Substitutions in a nanobody designed against a Thermoactinomyces protein

The target is a bacterial Pleckstrin homology domain-containing protein from Thermoactinomyces.

Target sequence: MMNEGEDAGKMEKNRVENSAKHWEQIQKWLYEGEETIYTYGLLLDMVVLTTRRIVLIDRTLFGREKGILSIPYSRIDSIGLYVKGFWNRAHVLEIRTKGKTYELEFKRGTDCQGVYRWLSCLICE

Starting nanobody, numbered sequentially along the chain: EVQLVESGGGLVQTGDSLRLSCAASGSISSPYIMAWFRQAPGKQRELVARVDSKGNARYADFAKVRFTISRDTAKQTVYLQMSSLRPEDTAVYYCAVIQRGSIYWGQGTQVTVSS

In silico complex, binder last:
């Protein structure tokens, strides 16, 4: 019954990391000297790793509203990577800060070890 | 006002290699990233590889083993060496210069890999 966005979303889901669209979208939120490292997203939601911070853009919970959250690497207490779901279909990157823990779910087949390595390097500097 | 000139695309067979080149000119201020993206029929344009102003390269998963990006800073040129090409690598490959606030795109060069 609700398939209008699903077919377009299925094609885009297979190409959810580092799309040109998401790379263009994030540029307007960066400050001088800040560079994009990685983007991961579904149709309306996006996670971005930059040289300075993690940027979360969430548009799904409230439809037309946009929310943006920055987590400076210096404010991250720990990171973790684990698998969950039926047949371990998803990798979850856990980001723990003083006030809240964030879970970022990645589709199986995403280079989550690479993302974890990138983030480890960025938070340890 | 950045101009990008791409070359090196073509029709090749599965298993072949190709080297793409892209020269950038115009008003380019540091720091900037040079990158290759690609767009297969019916798909979104996606990052293949990038090399930042310090020379550090990063790759998409599908490219990590078979592709190598490199940069000639003196010539403001970026290269993409593609090895062990497969039919799924068939796409238009776009050179990009990424600066604060914007991405500049080349016209694209077609790579077609036949069985």
């Amino acid at each position: 019954m609700m398939n209008e966005g699903e077919d377009a979303g299925k094609m885009e889901k297979n190409r959810v990391e580092n799309s040109a669209k998401h790379w263009e979208q994030i540029q307007k939120w960066l400050y001088e000297g800040e560079e994009t490292i990685y983007t991961y997203g579904l149709l309306l939601d996006m996670v971005v790793l930059t040289t300075r911070r993690i940027v979360l853009i969430d548009r799904t919970l409230f439809g037309r509203e946009k929310g943006i959250l920055s987590i400076p690497y210096s404010r991250i207490d720990s990171i973790g990577l684990y698998v969950k779901g039926f047949w371990n279909r998803a990798h979850v990157l856990e980001i723990r800060t003083k006030g809240k823990t964030y879970e970022l779910e990645f589709k199986r087949g995403t280079d989550c070890q690479g993302v974890y390595r990138w983030l480890s390097c960025l938070i340890c500097e | 006002e950045v101009q990008l000139v791409e070359s090196g695309g073509g029709l090749v067979q599965t298993g072949d290699s190709l080297r793409l080149s892209c020269a950038a000119s115009g008003s380019i201020s540091s720091p900037y990233i040079m990158a290759w993206f690609r767009q297969a029929p019916g798909k979104q344009r996606e990052l293949v590889a990038r090399v930042d102003s310090k020379g550090n390269a990063r790759y998409a998963d599908f490219a990590k083993v078979r592709f190598t990006i490199s940069r000639d800073t003196a010539k403001q040129t970026v290269y993409l060496q593609m090895s062990s090409l497969r039919p799924e690598d068939t796409a238009v490959y776009y050179c990009a210069v990424i600066q604060r606030g914007s991405i500049y795109w080349g016209q694209g060069t077609q790579v077609t890999v036949s069985s």

All structures and effects described here are model predictions, and none has been tested experimentally.

Suppose I98L were introduced into the binder. What would happen to its binding? It would likely weaken greatly. In the starting design, I98 in CDR3 rests against W23, on a target helix, but the variant cannot be placed reliably on the target. Leucine is as hydrophobic as isoleucine but branches farther from the backbone, so shape may matter here. The starting design remains the parent sequence, the best so far and the basis for further substitutions.

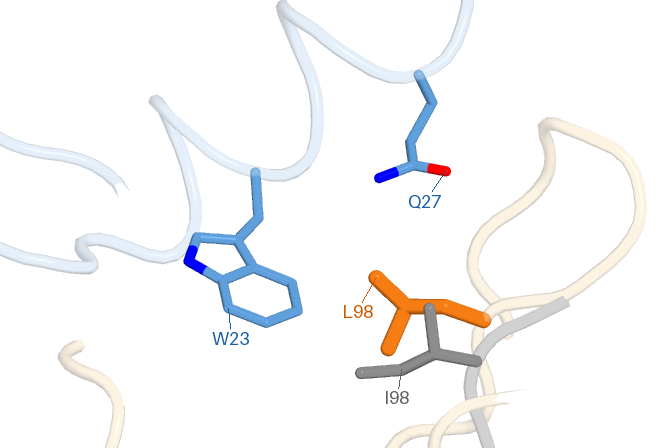
I98L beside target W23 and Q27, with the old side chain in gray, the new one in orange and target residues in blue. Only one of the repeated predictions is pictured each time, with dashes for its possible hydrogen bonds; a bond that most other predictions lack is treated as absent in the text.

What is the predicted effect of P31G with R58I on binding? Neutral. Binder position 31, in CDR1, only grazes target E35 as either proline or glycine. In CDR2, R58 lies against target I37 and W118, and isoleucine keeps those contacts while adding Y38. A nonpolar side chain plausibly suits this hydrophobic patch, but the pair brings no net gain and is not kept.

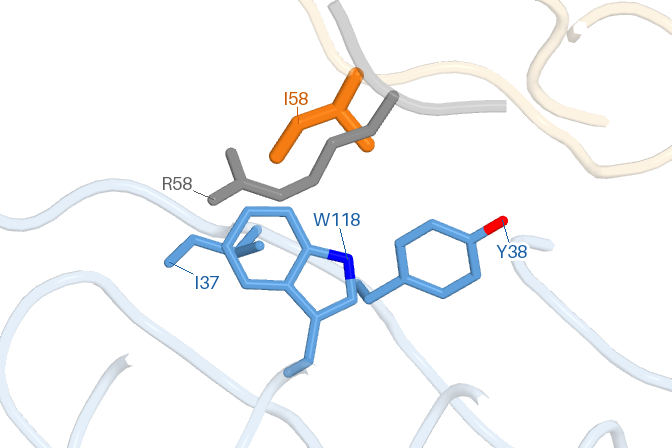
R58I with target I37, Y38 and W118.

Is the I98Y variant predicted to be worse at binding the target than the parent sequence? Yes, far worse. The binder's isoleucine beside target W23 becomes a larger, rigid aromatic residue, and no dependable arrangement of the complex emerges. The ring may be hard to accommodate against the helix. I98 stays.

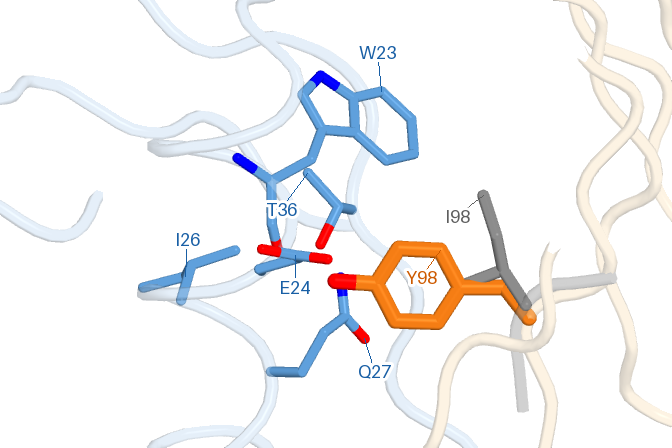
I98Y, overlaid on the earlier design's pose, with target W23, E24, I26, Q27 and T36.

In the computational model, does G101S with S102G tighten or loosen the complex? It loosens the complex. Both CDR3 residues originally just brush target Q27, and after the swap the binder's position is uncertain. Such light contacts do not explain the loss, though moving a glycine could change the shapes the loop can adopt. The swap is dropped.

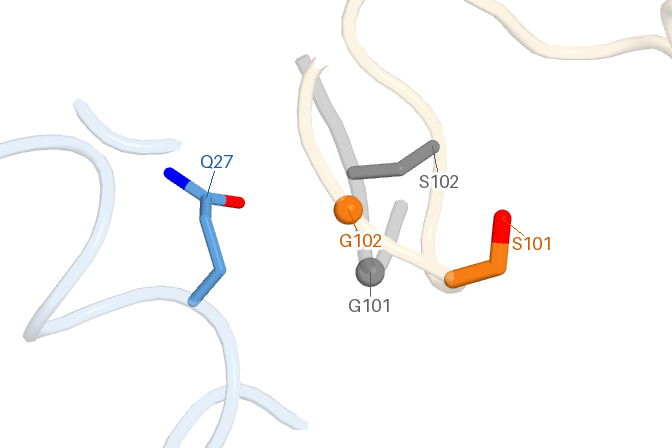
G101S and S102G near target Q27.

Could you check whether I33R with I103Y gives the target a stronger predicted partner than the parent sequence? No, a much weaker one. Binder I33 in CDR1 sits against target E35, while I103 in CDR3 lies across W23, E24 and Q27. Arginine might in principle pair with the glutamate, but the variant has no reliable pose in which to see this. Either larger side chain could be responsible, and both isoleucines remain.

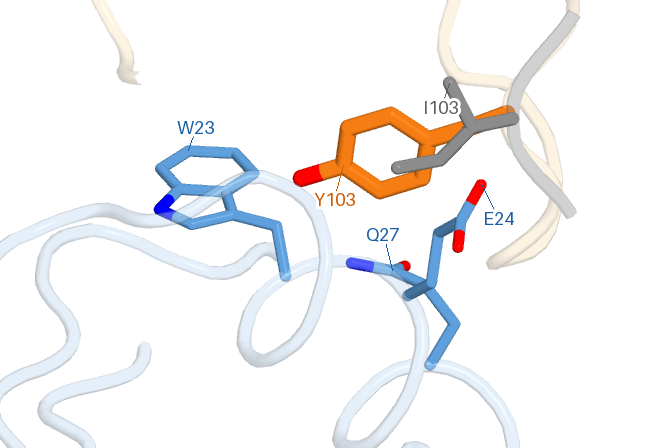
I103Y, overlaid on the earlier design's pose, with target W23, E24 and Q27.

Suppose R58G and R100P were introduced together. What would happen to binding? It would probably weaken. Glycine removes the binder side chain that meets target I37 and W118. Proline replaces the CDR3 arginine lying against target E32 and also restricts the backbone. The model cannot place this variant with confidence or say which change matters more, and the parent sequence stands.

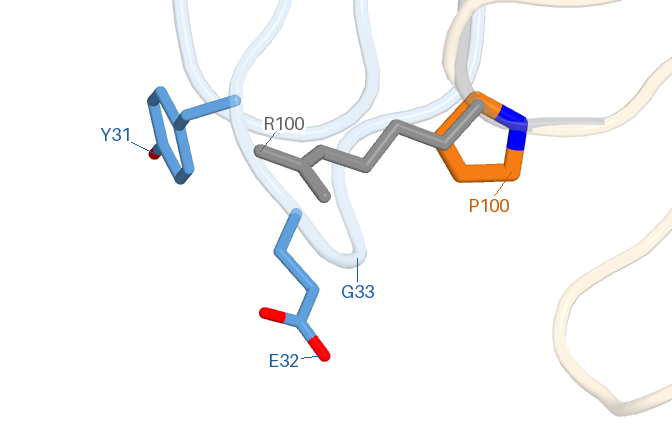
R100P, overlaid on the earlier design's pose, with target Y31, E32 and G33.

What is the predicted effect of P31H on binding? Positive. Binder P31 makes only glancing contact with target E35, and the histidine has no consistent contact with the target at all. The contacts therefore do not explain the gain, which might come from a change in how CDR1 sits. This design becomes the parent sequence.

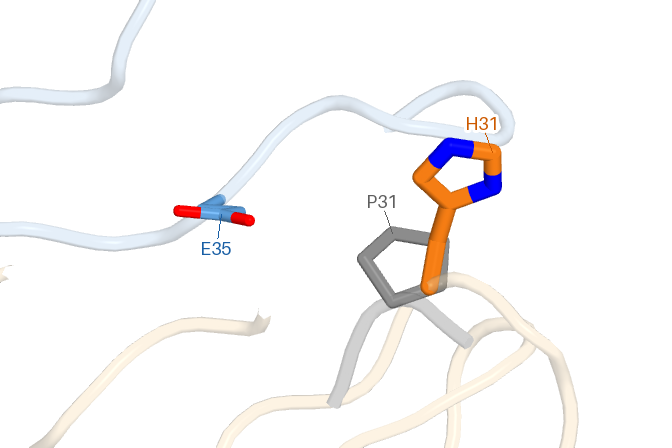
P31H near target E35.

Is the variant with R58K and G101E expected to bind worse than this new parent sequence? Yes, far worse. In the parent, binder R58 meets target I37, and G101 lightly touches Q27 and K28. Lysine preserves the positive charge at 58, while glutamate puts a charged side chain where there was none. The resulting pose is too uncertain to show which is at fault, and neither is kept.

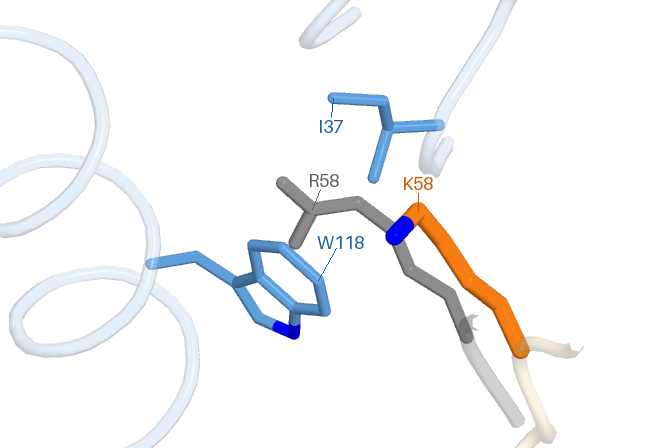
R58K with target I37 and W118.

In the computational model, does R58L with G101W tighten or loosen the complex? It loosens it greatly, and the pair is discarded. Leucine would seem a reasonable neighbor for target I37, whereas tryptophan adds considerable bulk to CDR3 near target Q27 and K28. No trustworthy pose shows what either does. Each design that replaces binder G101 has lost ground, hinting that the loop needs glycine's flexibility, although each also carries another substitution.

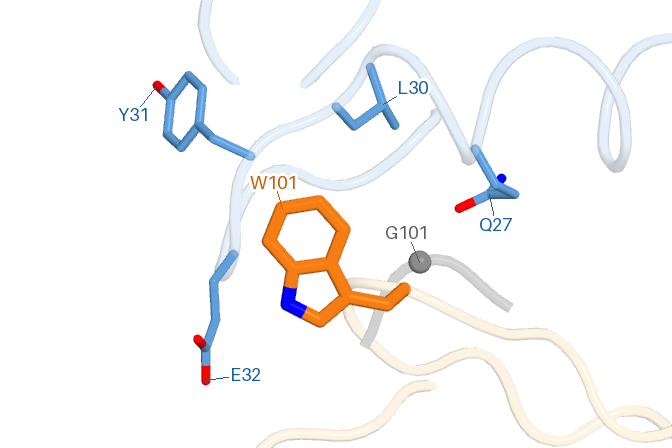
G101W, overlaid on the earlier design's pose, with target Q27, L30, Y31 and E32.

Could you check whether I98L, now alongside H31, gives the target a stronger predicted partner than the parent sequence? No, a weaker one. This time the contacts can be compared: binder I98 touches both target W23 and Q27, while leucine retains only W23. Isoleucine's shape appears to fit this stretch of helix better, consistent with the earlier result for leucine. I98 is retained.

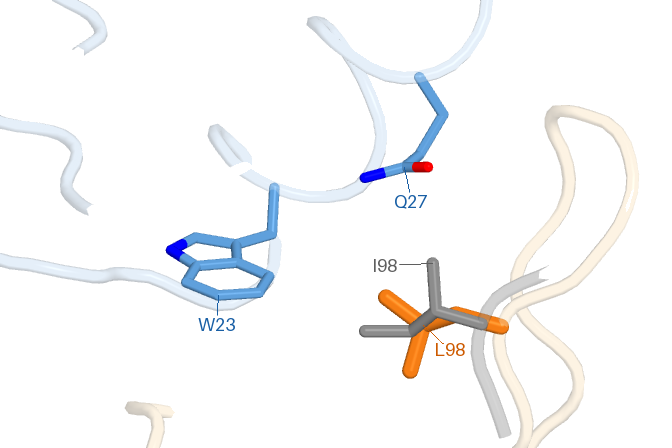
I98L with target W23 and Q27.

Suppose D52N and R58M were introduced into the binder. What would happen to its binding? It would likely improve greatly. In CDR2, D52 holds a negative charge close to the negatively charged target E35. Asparagine is similar in size but neutral, and it both rests against E35 and forms a hydrogen bond with it. Methionine keeps the contact with target I37, while binder R50 loses its contact with W23. Replacing repulsion with a hydrogen bond is a plausible explanation, though the two substitutions are not tested separately. Both join H31 in the new parent sequence.

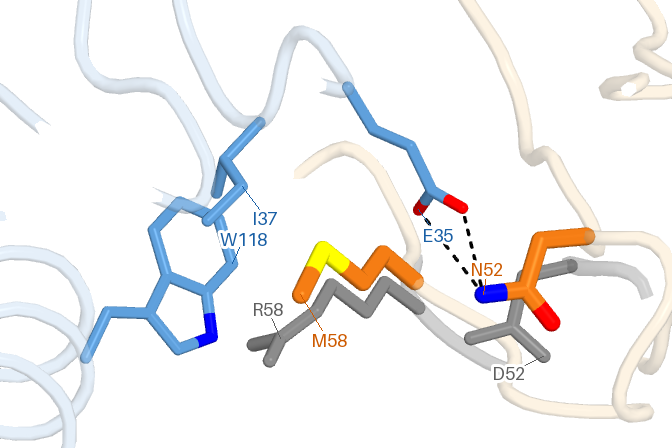
D52N and R58M with target E35, I37 and W118.

What is the predicted effect of M58N on binding? Neutral. Binder M58 sits against target I37, whereas the shorter, polar asparagine only skims I37 and W118. Close hydrophobic contact here thus seems dispensable, which suggests that the preceding gain does not depend on methionine specifically. With nothing gained, M58 stays.

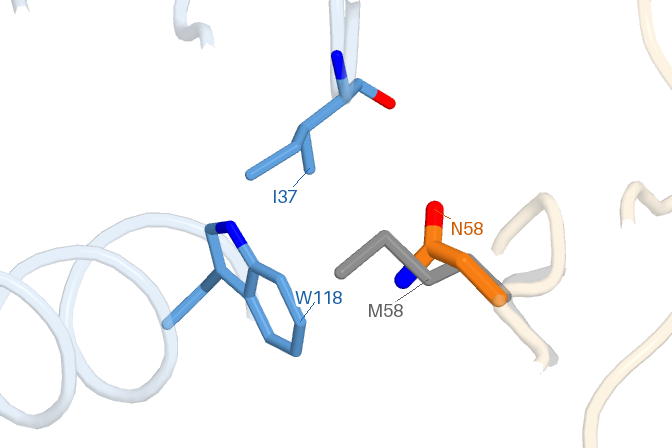
M58N with target I37 and W118.

Is the I103T variant predicted to bind worse than the parent sequence? Yes, far worse. Binder I103 spans target W23, E24 and Q27, but the smaller, more polar threonine reaches only E24. Elsewhere, binder H31 gains a hydrogen bond to target E32, while framework residue D61 stops resting against target D111 and K64 loses its salt bridge to it. This suggests that isoleucine both covers the helix and helps set the angle of the whole binder. It is left in place.

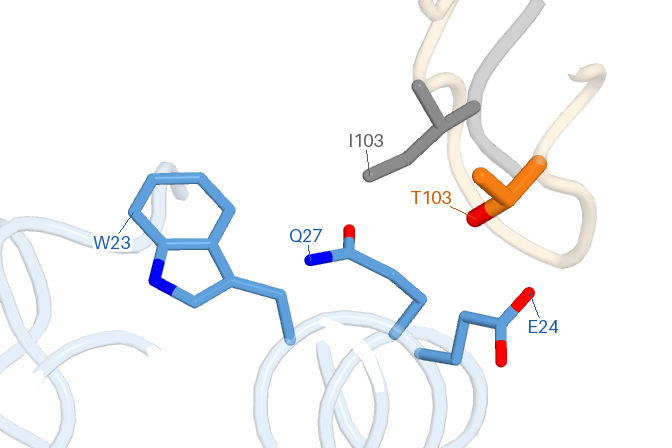
I103T with target W23, E24 and Q27.

In the computational model, does N52S with M58G tighten or loosen the complex? It loosens it considerably. Serine at binder position 52 still forms a hydrogen bond with target E35 but no longer nestles against it, and glycine at 58 gives up target I37. Binder H31 and R50 gain contacts with target E32 and W23 respectively, and binder D61 comes close to the like charge of target E17. Lost packing, a more flexible CDR2 or that repulsion could each contribute. The parent sequence is unchanged.

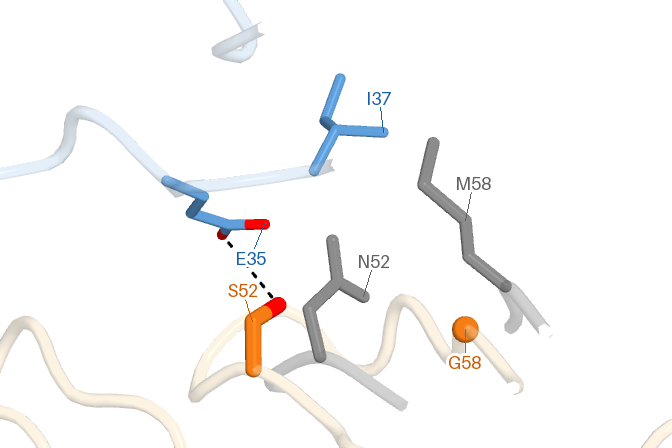
N52S and M58G with target E35 and I37.

Could you check whether N52R with Y59T gives the target a stronger predicted partner than the parent sequence? No, a much weaker one. Binder R52 forms a salt bridge with target E35, replacing asparagine's hydrogen bond and close fit. Threonine at 59 loses tyrosine's faint contact with target W118, and binder M58 comes away from I37. Either substitution may unsettle CDR2. A salt bridge evidently does not guarantee a better design, and this pair is set aside.

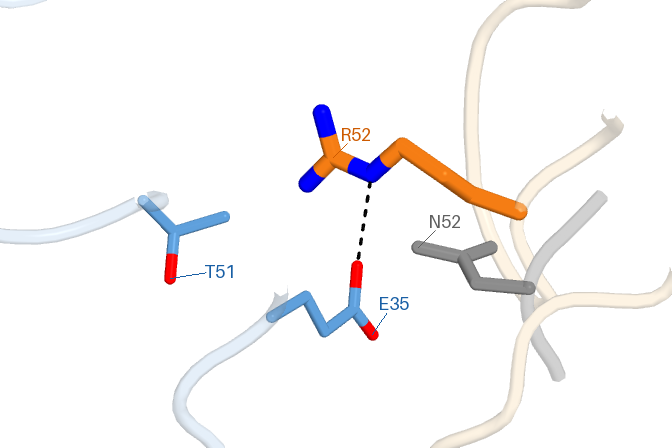
N52R with target E35 and T51.

Suppose I98Y and G101R were introduced together. What would happen to binding? It would probably weaken greatly. Tyrosine keeps the contacts of binder I98 with target W23 and Q27. Arginine forms a hydrogen bond with the backbone of target L30, where glycine only brushed Q27 and K28. However, binder I103 loses W23, so the added bulk may displace part of CDR3. Tyrosine fared badly alone in the starting design, so arginine need not be the cause. Neither is adopted.

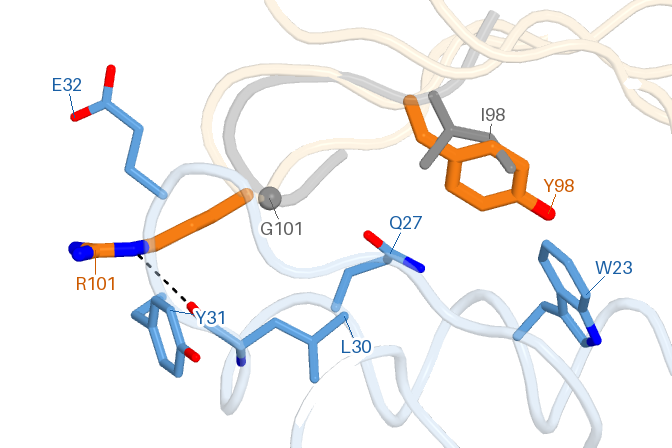
I98Y and G101R with target W23, Q27, L30, Y31 and E32.

Which design is best overall? It is the one carrying P31H, D52N and R58M. It is predicted to bind far better than the starting design, and its interface is modelled with moderate confidence.

Final sequence: EVQLVESGGGLVQTGDSLRLSCAASGSISSHYIMAWFRQAPGKQRELVARVNSKGNAMYADFAKVRFTISRDTAKQTVYLQMSSLRPEDTAVYYCAVIQRGSIYWGQGTQVTVSS

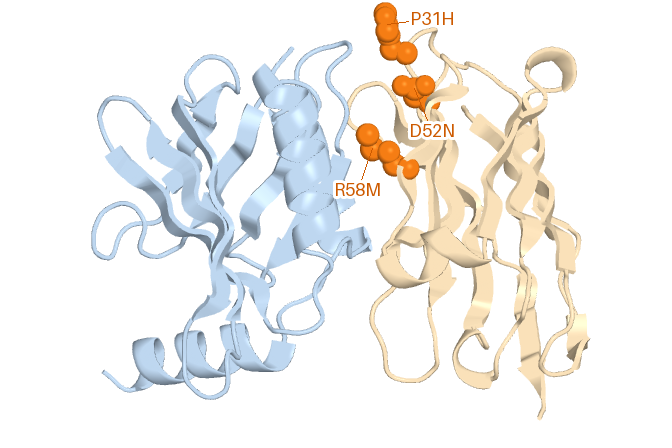
The final complex, with the target in pale blue, the binder in pale orange and side chains that differ from the start as orange spheres.

What does this target want from a binder? The predictions favor close hydrophobic coverage of the helix bearing target A20, W23, E24 and Q27. Isoleucine is preferred at binder positions 98 and 103: leucine or tyrosine at 98 and threonine at 103 each do worse on their own. Framework residues F37, R45, L47 and W105, never varied, complete this surface. R45 and L47 make backbone hydrogen bonds with target A20 and N18, W105 makes a hydrogen bond with E24, and binder K64 adds a salt bridge to target D111.

Around target E35, the predictions favor a compact, neutral hydrogen-bonding residue, asparagine, at binder position 52, supported by the salt bridge from R50 and contact from I33. Position 58, facing target I37, accepts methionine or asparagine about equally, and histidine at 31 is favored over proline without a clear contact to explain it. The modelled results argue against a negative charge at 52, glycine at 58 and replacing G101, though these cautions all rest on paired substitutions.